The target is an inhibitor I9 domain-containing protein from Agaricomycetes.

Target sequence: MSGKYIVVFKDHASQDQINDYVNQVTNNGGEVTQHYDTVLKGFAAEMPDHLLTSFQASDIIEYVEPDSIVTTQQ

Starting nanobody, numbered sequentially along the chain: QVKLEESGGGLVQAGRSLRLSCAASEHLENFKILGWFRQAPGKERESVAVIITRNGRTSYADSVKGRFTISRDNAKKTLYLQMNSLKPEDTAVYYCAAAYRLFAPWDSWGQGTQVTVSS

Predicted structure:
């Protein structure tokens, strides 16, 4: 099963390290749908749910979470 | 719609400091991320600093690391950018920005405040 996830990296993560995770997503049948800017290191992806646990254990990932519910606004 | 209003810009000599403020019309905790951007004449707008609200983690552009500090005061609904050791290349319009969701970030922007650094 797949879901939409937000992956945010720690500030010290290199682009090569981030690319390794992008490759893990695509190698497992997922798709990175948005790359964030260089200050907010991360990406949005559709990926298999089983990657969630392994990404959450990473020492260079700040957090991984499902796509957030929109906060109420006017 | 949240309203964001920047203040604190101006003309300053190189080597000096300024503190920018961004007043929000709602609680800062309603956002997933808050940030400062800047745009110099003839250039694309670039990220300067970001704070992630869930854990307070900050990140900075390499060009400002060690000189700029993003911070917030949740009680005053205000985001700050402390800019030390200013350089002429920091001259730009500075914008505060906020996002309710990380999936499609930066959906709320201020009108900007001019910072001009003279040598």
């Amino acid at each position: 099963m797949s879901g939409k996830y937000i992956v945010v990296f720690k500030d010290h993560a290199s682009q090569d390290q981030i690319n390794d995770y992008v490759n893990q997503v695509t190698n497992n049948g997922g798709e990175v749908t948005q790359h964030y800017d260089t200050v907010l290191k991360g990406f949005a992806a559709e990926m298999p749910d089983h990657l969630l646990t392994s990404f959450q254990a990473s020492d260079i990932i700040e957090y991984v979470e499902p796509d957030s519910i929109v906060t109420t606004q006017q | 719609q949240v309203k964001l209003e920047e203040s604190g810009g101006g003309l300053v000599q190189a080597g000096r400091s300024l503190r920018l403020s961004c007043a929000a019309s709602e609680h800062l905790e309603n956002f997933k991320i808050l940030g400062w951007f800047r745009q110099a004449p003839g250039k694309e707008r670039e990220s300067v600093a970001v704070i992630i609200t869930r854990n307070g983690r900050t990140s900075y552009a390499d060009s400002v690391k060690g000189r700029f500090t993003i911070s917030r005061d949740n009680a005053k609904k205000t985001l700050y950018l402390q800019m030390n050791s200013l350089k002429p290349e920091d001259t730009a319009v500075y914008y505060c920005a906020a996002a309710y969701r990380l999936f499609a970030p930066w959906d709320s922007w201020g009108q900007g405040t001019q910072v001009t650094v003279s040598s």

All structures and binding effects described here are predictions from computer-built interfaces, not measurements.

## Round 1: L102S

The CDR3 mutation L102S leaves predicted affinity essentially unchanged. Leucine lies against target I6 and Y63. Serine keeps I6 and the backbone hydrogen bond to Y36, but exchanges Y63 for hydrogen bonds to D67. Polar gains may offset the lost hydrophobic contact. The starting design remains the parent sequence.

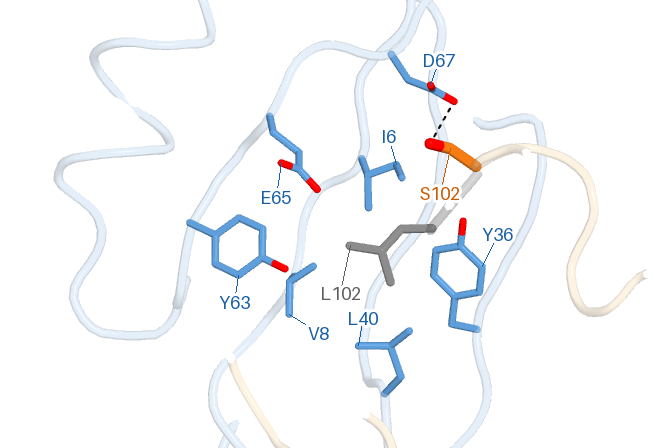
L102S near target I6, Y36, Y63 and D67, with the old side chain gray, the new one orange and target residues blue. These views use one predicted model apiece and draw its polar contacts as dashes; the discussion ignores those that don't recur across predictions.

## Round 2: S59W

With S59W in CDR2, the modelled interaction is about as strong as before. Tryptophan retains serine's contact with target V39 and reaches T38, hydrogen-bonding to its backbone. However, the pose shifts and binder F103 trades target K4 and A44 for V8 and Y36, so there is apparently no net benefit.

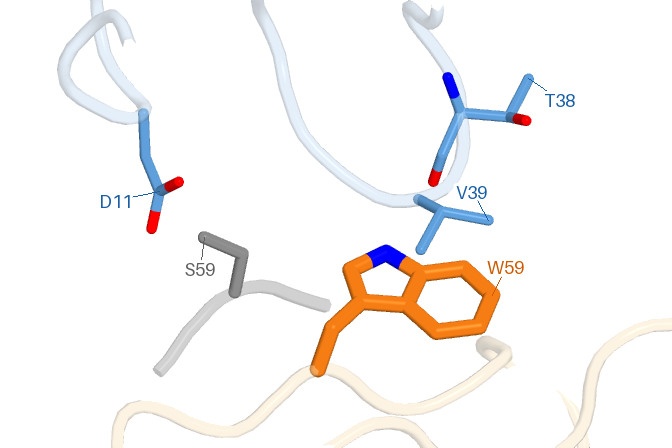
S59W beside target D11, T38 and V39.

## Round 3: F103I

F103I, in CDR3, performs on a par with the parent sequence in silico. Phenylalanine spans target K4, I6, A44 and D67, whereas isoleucine keeps only I6. A new hydrogen bond from binder S59 to target D11 may compensate, or the ring may contribute little in this pose.

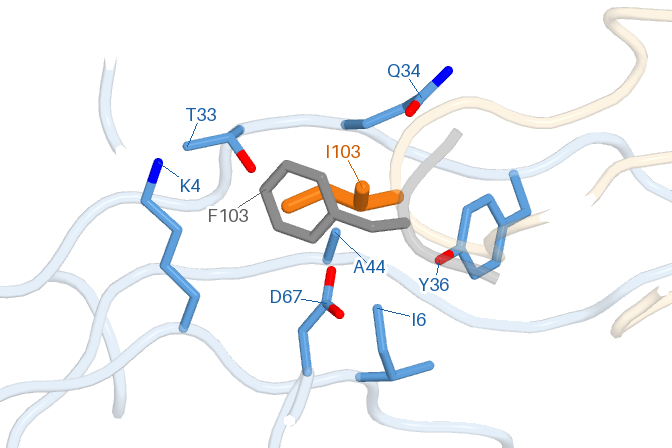
F103I with target K4, I6, A44 and D67.

## Round 4: S59D and R101G

When S59D and R101G are combined, the modelled interface deteriorates sharply. No reliable binding arrangement emerges. Aspartate brings charge to a position beside hydrophobic target V39, while glycine removes the CDR3 arginine's salt bridge to target D67. Either could be responsible.

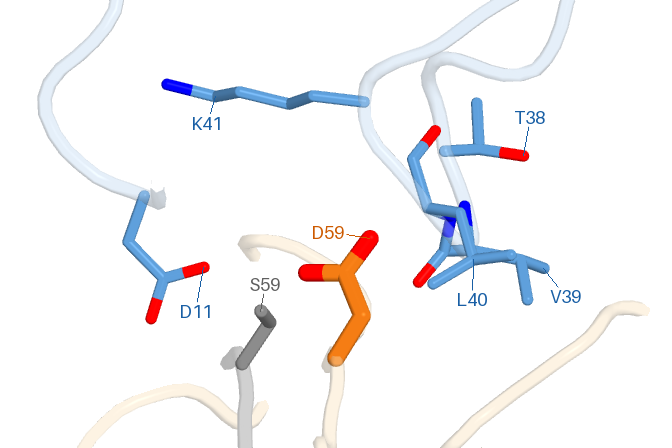
S59D near target D11, V39 and L40.

## Round 5: R101L and L102V

Predicted affinity is lower with R101L and L102V, and the binder's placement becomes uncertain. Leucine cannot reproduce the arginine's salt bridge to target D67, and valine shortens the side chain that meets target I6 and Y63. This round alone cannot separate the effects.

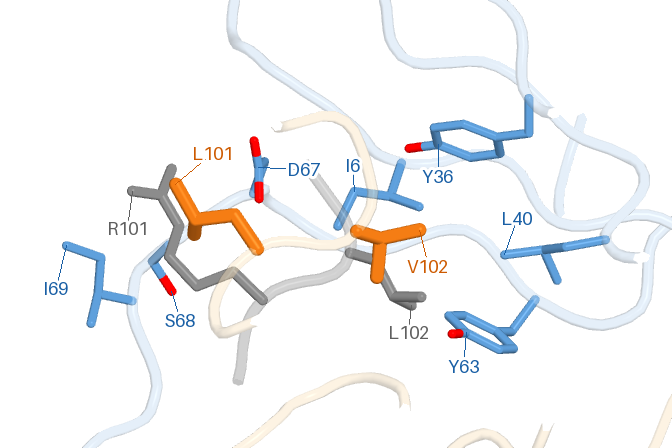
R101L and L102V with target I6, Y36, Y63 and D67.

## Round 6: R54I and W106K

The pair R54I and W106K underperforms in silico. In CDR2, R54 rests against target Y63 and pairs with E65, a charge interaction isoleucine cannot make. In CDR3, W106 only grazes target D37. The lost salt bridge is a plausible cause, but the variant has no dependable pose to confirm it.

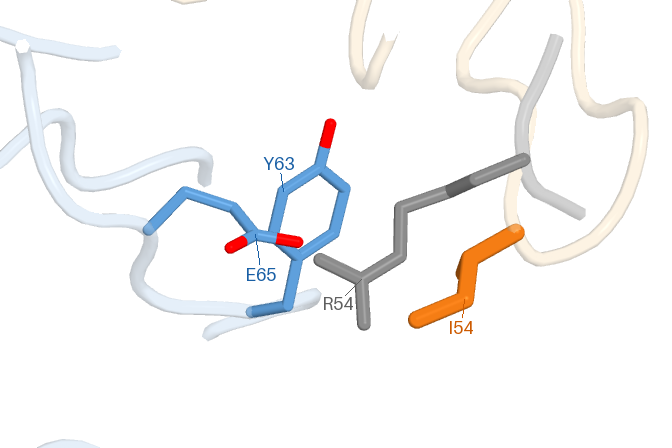
R54I beside target Y63 and E65.

## Round 7: L102V

With L102V alone, the modelled interface improves. Valine keeps target I6 but gives up Y63 and the backbone hydrogen bond to Y36. The pose shifts: binder framework residue S47 hydrogen-bonds to the backbone of target V39, and binder R57 gains a salt bridge to target D11. The shorter side chain may let the whole binder seat better, which also casts suspicion on R101L in round 5. This variant becomes the parent sequence.

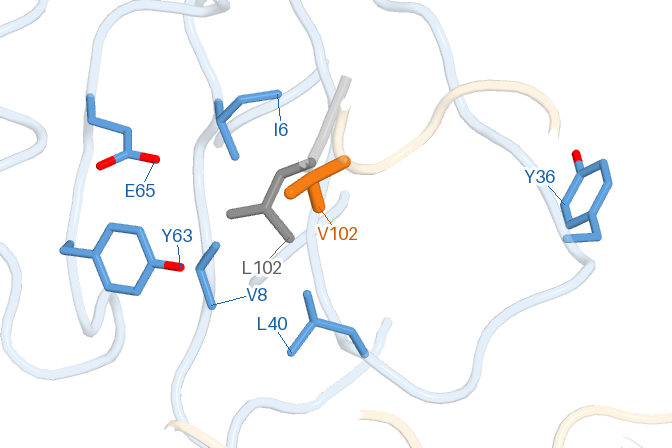
L102V with target I6, Y36 and Y63.

## Round 8: F103W

F103W makes predicted affinity much lower. In the shifted pose, phenylalanine nestles among target I6, T38 and the stretch from L40 to F43. Tryptophan yields no trustworthy pose, suggesting that its larger double ring does not fit this site.

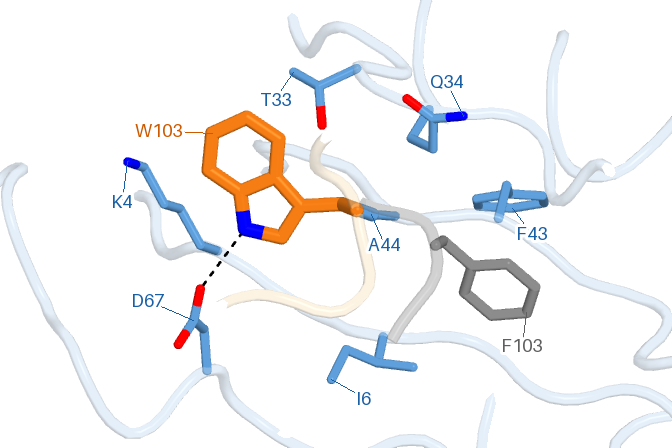
F103W near target I6, Q34, F43 and A44.

## Round 9: R54H and V102Y

The modelled interaction gets weaker with R54H and V102Y. Histidine replaces the salt bridge to target E65 with a hydrogen bond. Tyrosine keeps target I6 and adds contacts with Y36, E65 and D67. These additions may not repay the lost charge pairing, though neither mutation is tested alone.

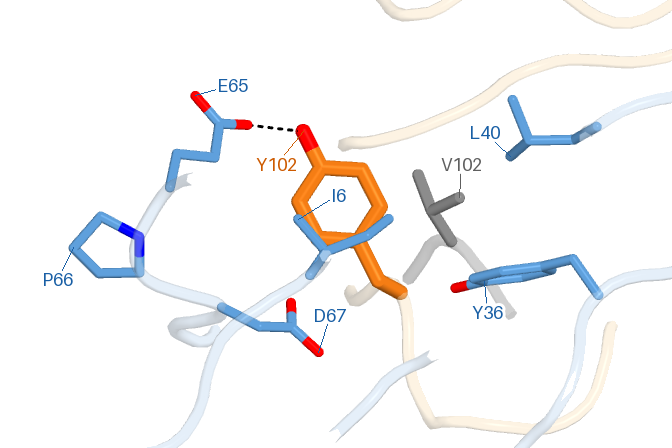
V102Y with target I6, Y36, E65 and D67.

## Round 10: R57N

R57N, in CDR2, underperforms the parent sequence in silico. Arginine forms salt bridges with target D11 and E62 and hydrogen-bonds to the backbone of F9. Short, neutral asparagine merely brushes E62 and Y63. This acidic patch appears to need both reach and positive charge.

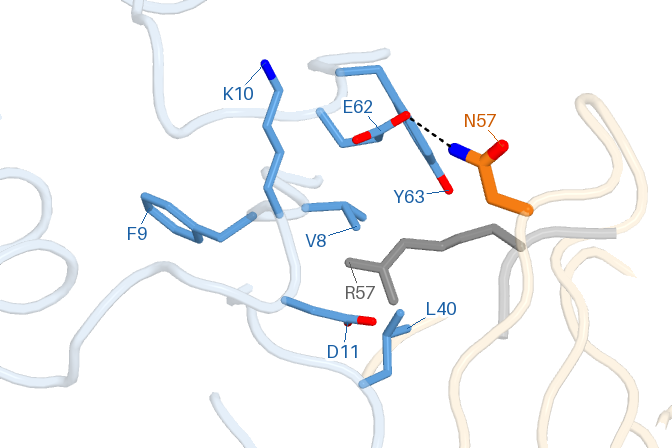
R57N facing target F9, D11, E62 and Y63.

## Round 11: K32Y and R101H

Together, K32Y and R101H lower predicted affinity. The CDR1 lysine scarcely reaches the target, while tyrosine hydrogen-bonds to target E65. Histidine swaps the arginine's hydrogen bond to target S68 for one to D67, and avoids its proximity to positively charged K4. These changes look favorable and do not explain the decline, although binder F103 also moves off target L40 and K41.

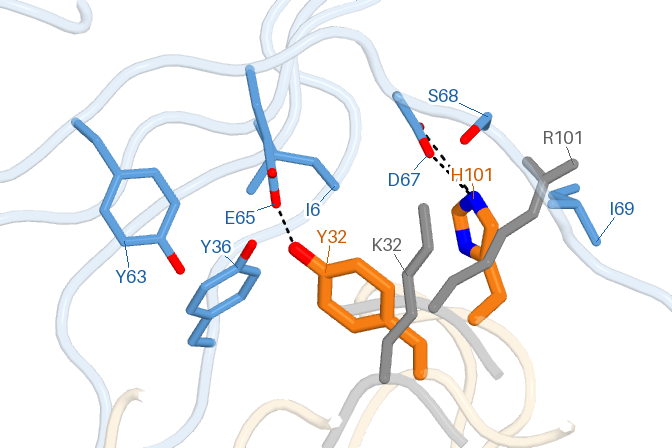
K32Y and R101H with target E65, D67 and S68.

## Round 12: F103L and A104G

The modelled interaction gets stronger with F103L and A104G. Leucine retains target I6, G42 and F43, exchanges T38, L40 and K41 for Q34, Y36 and A44, and makes a backbone hydrogen bond to Q34. Binder K32 also gains a salt bridge to target E65. Position 104 has no lasting target contact before or after, but glycine may help the loop bend. The credit cannot be divided, and both mutations enter the parent sequence.

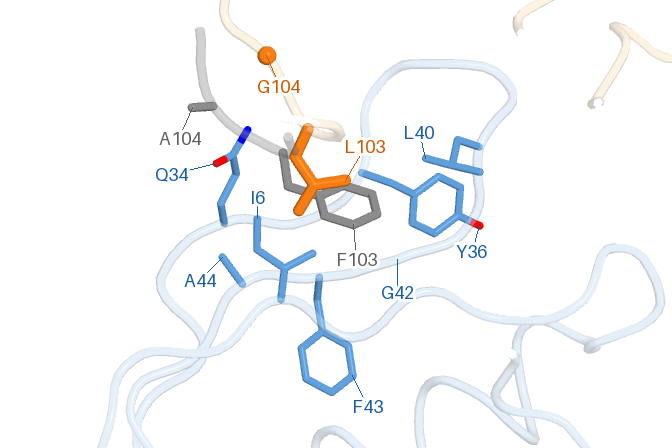
F103L and A104G with target I6, Q34, Y36, G42, F43 and A44.

## Round 13: N30L and S59D

Predicted affinity is far lower with N30L and S59D, and no convincing pose is found. N30, in CDR1, makes no stable target contact, whereas S59 touches target V39. Aspartate is the likelier culprit, given round 4: its charge would sit by a hydrophobic residue and near acidic target D11. It is never tested alone, however.

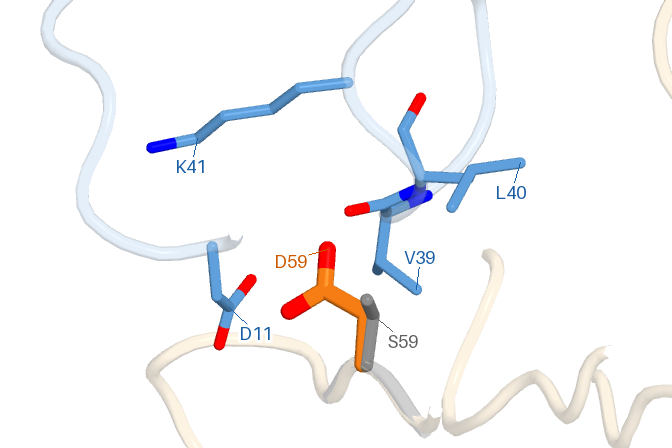
S59D, laid onto the earlier design's pose, near target D11, V39 and L40.

## Round 14: L103G

On introducing L103G, the modelled interface deteriorates greatly. The backbone hydrogen bond to target Q34 survives, but the nonpolar contacts around I6, Y36, F43 and A44 vanish. Filling this hollow with a side chain seems essential to the pose.

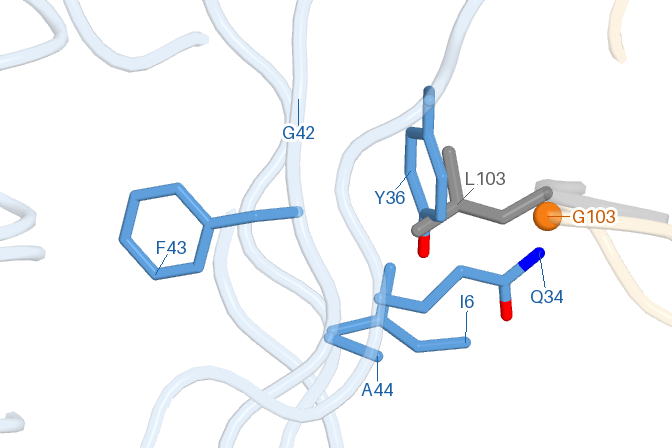
L103G with target I6, Q34, Y36, F43 and A44.

## Round 15: S59G

S59G underperforms by a wide margin in silico. Serine sits against target V39, while glycine hardly meets V39 or L40. Binder K32, R54 and N55 also lose contacts, with target E65, Y63 and E62 respectively. Since tryptophan was tolerated here in the starting design, some side chain may be needed to support this region.

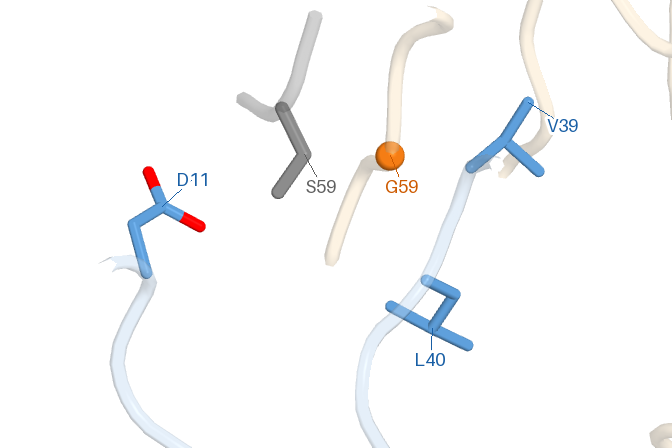
S59G beside target V39 and L40.

## Round 16: I52W and W106A

The modelled interaction gets much weaker with I52W and W106A. In the parent sequence, I52 of CDR2 fits against target L40 and Y63, and W106 contacts target T38. Tryptophan may crowd the first site while alanine vacates the second, but the pose is too uncertain to tell.

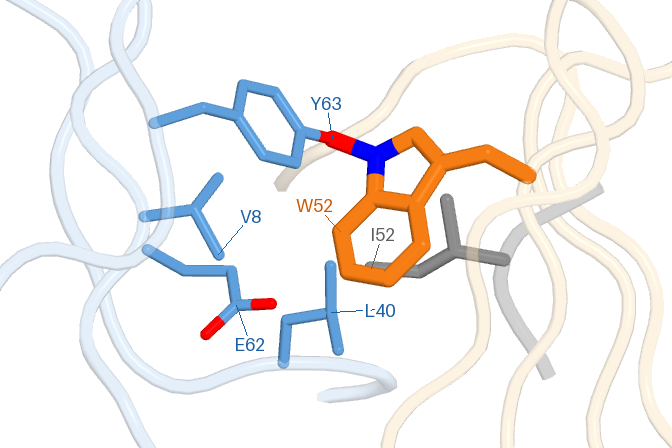
I52W near target L40 and Y63.

## Round 17: V50M

V50M, in CDR2, brings a steep fall in predicted affinity. Both residues contact target V39, but binder R101 loses its contact with target I6, and binder L103 no longer lies against target Q34. The longer methionine may unseat CDR3, though these modest changes do not fully explain the fall.

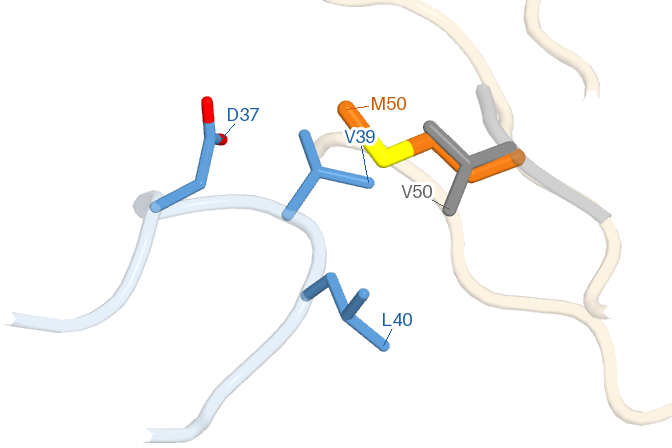
V50M beside target D37, V39 and L40.

## Round 18: I33V and R57K

With I33V and R57K, the modelled interface deteriorates markedly. Valine loses only a faint CDR1 contact with target L40. Lysine preserves the salt bridge to target D11, but not the one to E62 or the hydrogen bond to the F9 backbone. Arginine's broad guanidinium group probably serves several partners in a way lysine cannot, although I33V may contribute.

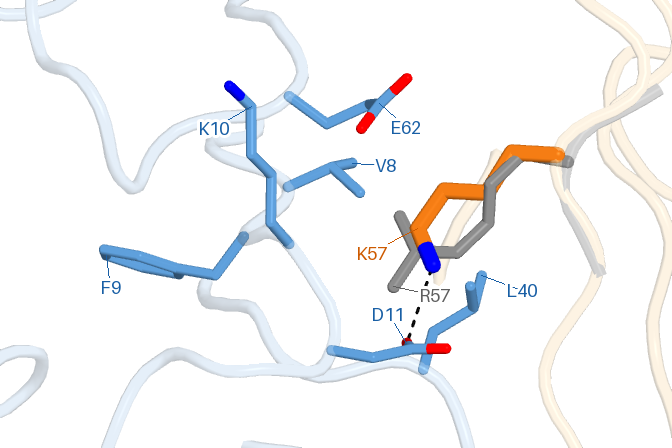
R57K facing target F9, K10, D11 and E62.

## What the target wants

The best design comes from round 12 and carries L102V, F103L and A104G. It far outperforms the starting design in silico, with moderate confidence in its modelled interface.

Final sequence: QVKLEESGGGLVQAGRSLRLSCAASEHLENFKILGWFRQAPGKERESVAVIITRNGRTSYADSVKGRFTISRDNAKKTLYLQMNSLKPEDTAVYYCAAAYRVLGPWDSWGQGTQVTVSS

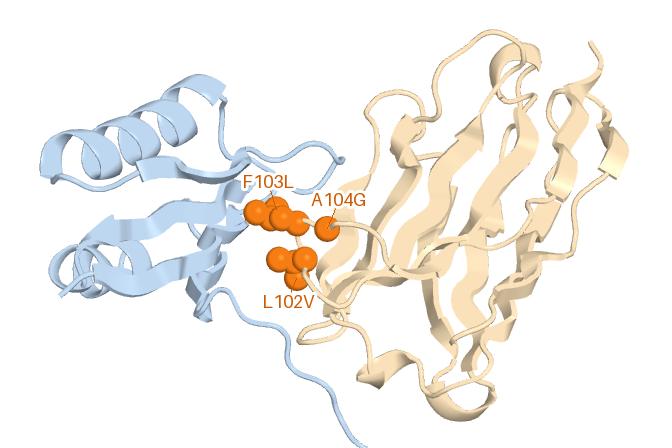
The final complex, with the target pale blue, the binder pale orange and side chains that differ from the start as orange spheres.

The predictions favor moderately sized hydrophobic residues in CDR3: valine at binder position 102 against target I6, and leucine at 103, accompanied by glycine at 104, among target I6, Y36, F43 and A44. At 103, both tryptophan and glycine are strongly disfavored in the backgrounds tested.

Around target V39, L40 and Y63, they favor keeping binder V50, I52 and S59. Methionine at 50 and glycine at 59 are best avoided, as probably are tryptophan at 52 and aspartate at 59.

The target's acidic residues call for positive partners. The clearest case is binder R57, which spans target D11 and E62. Binder R54 and K32 pair with target E65, and binder R101 with target D67, although the evidence for these comes only from combined mutations. Overall, the predictions favor snug fit and well-placed charges over simply adding bulk or contacts.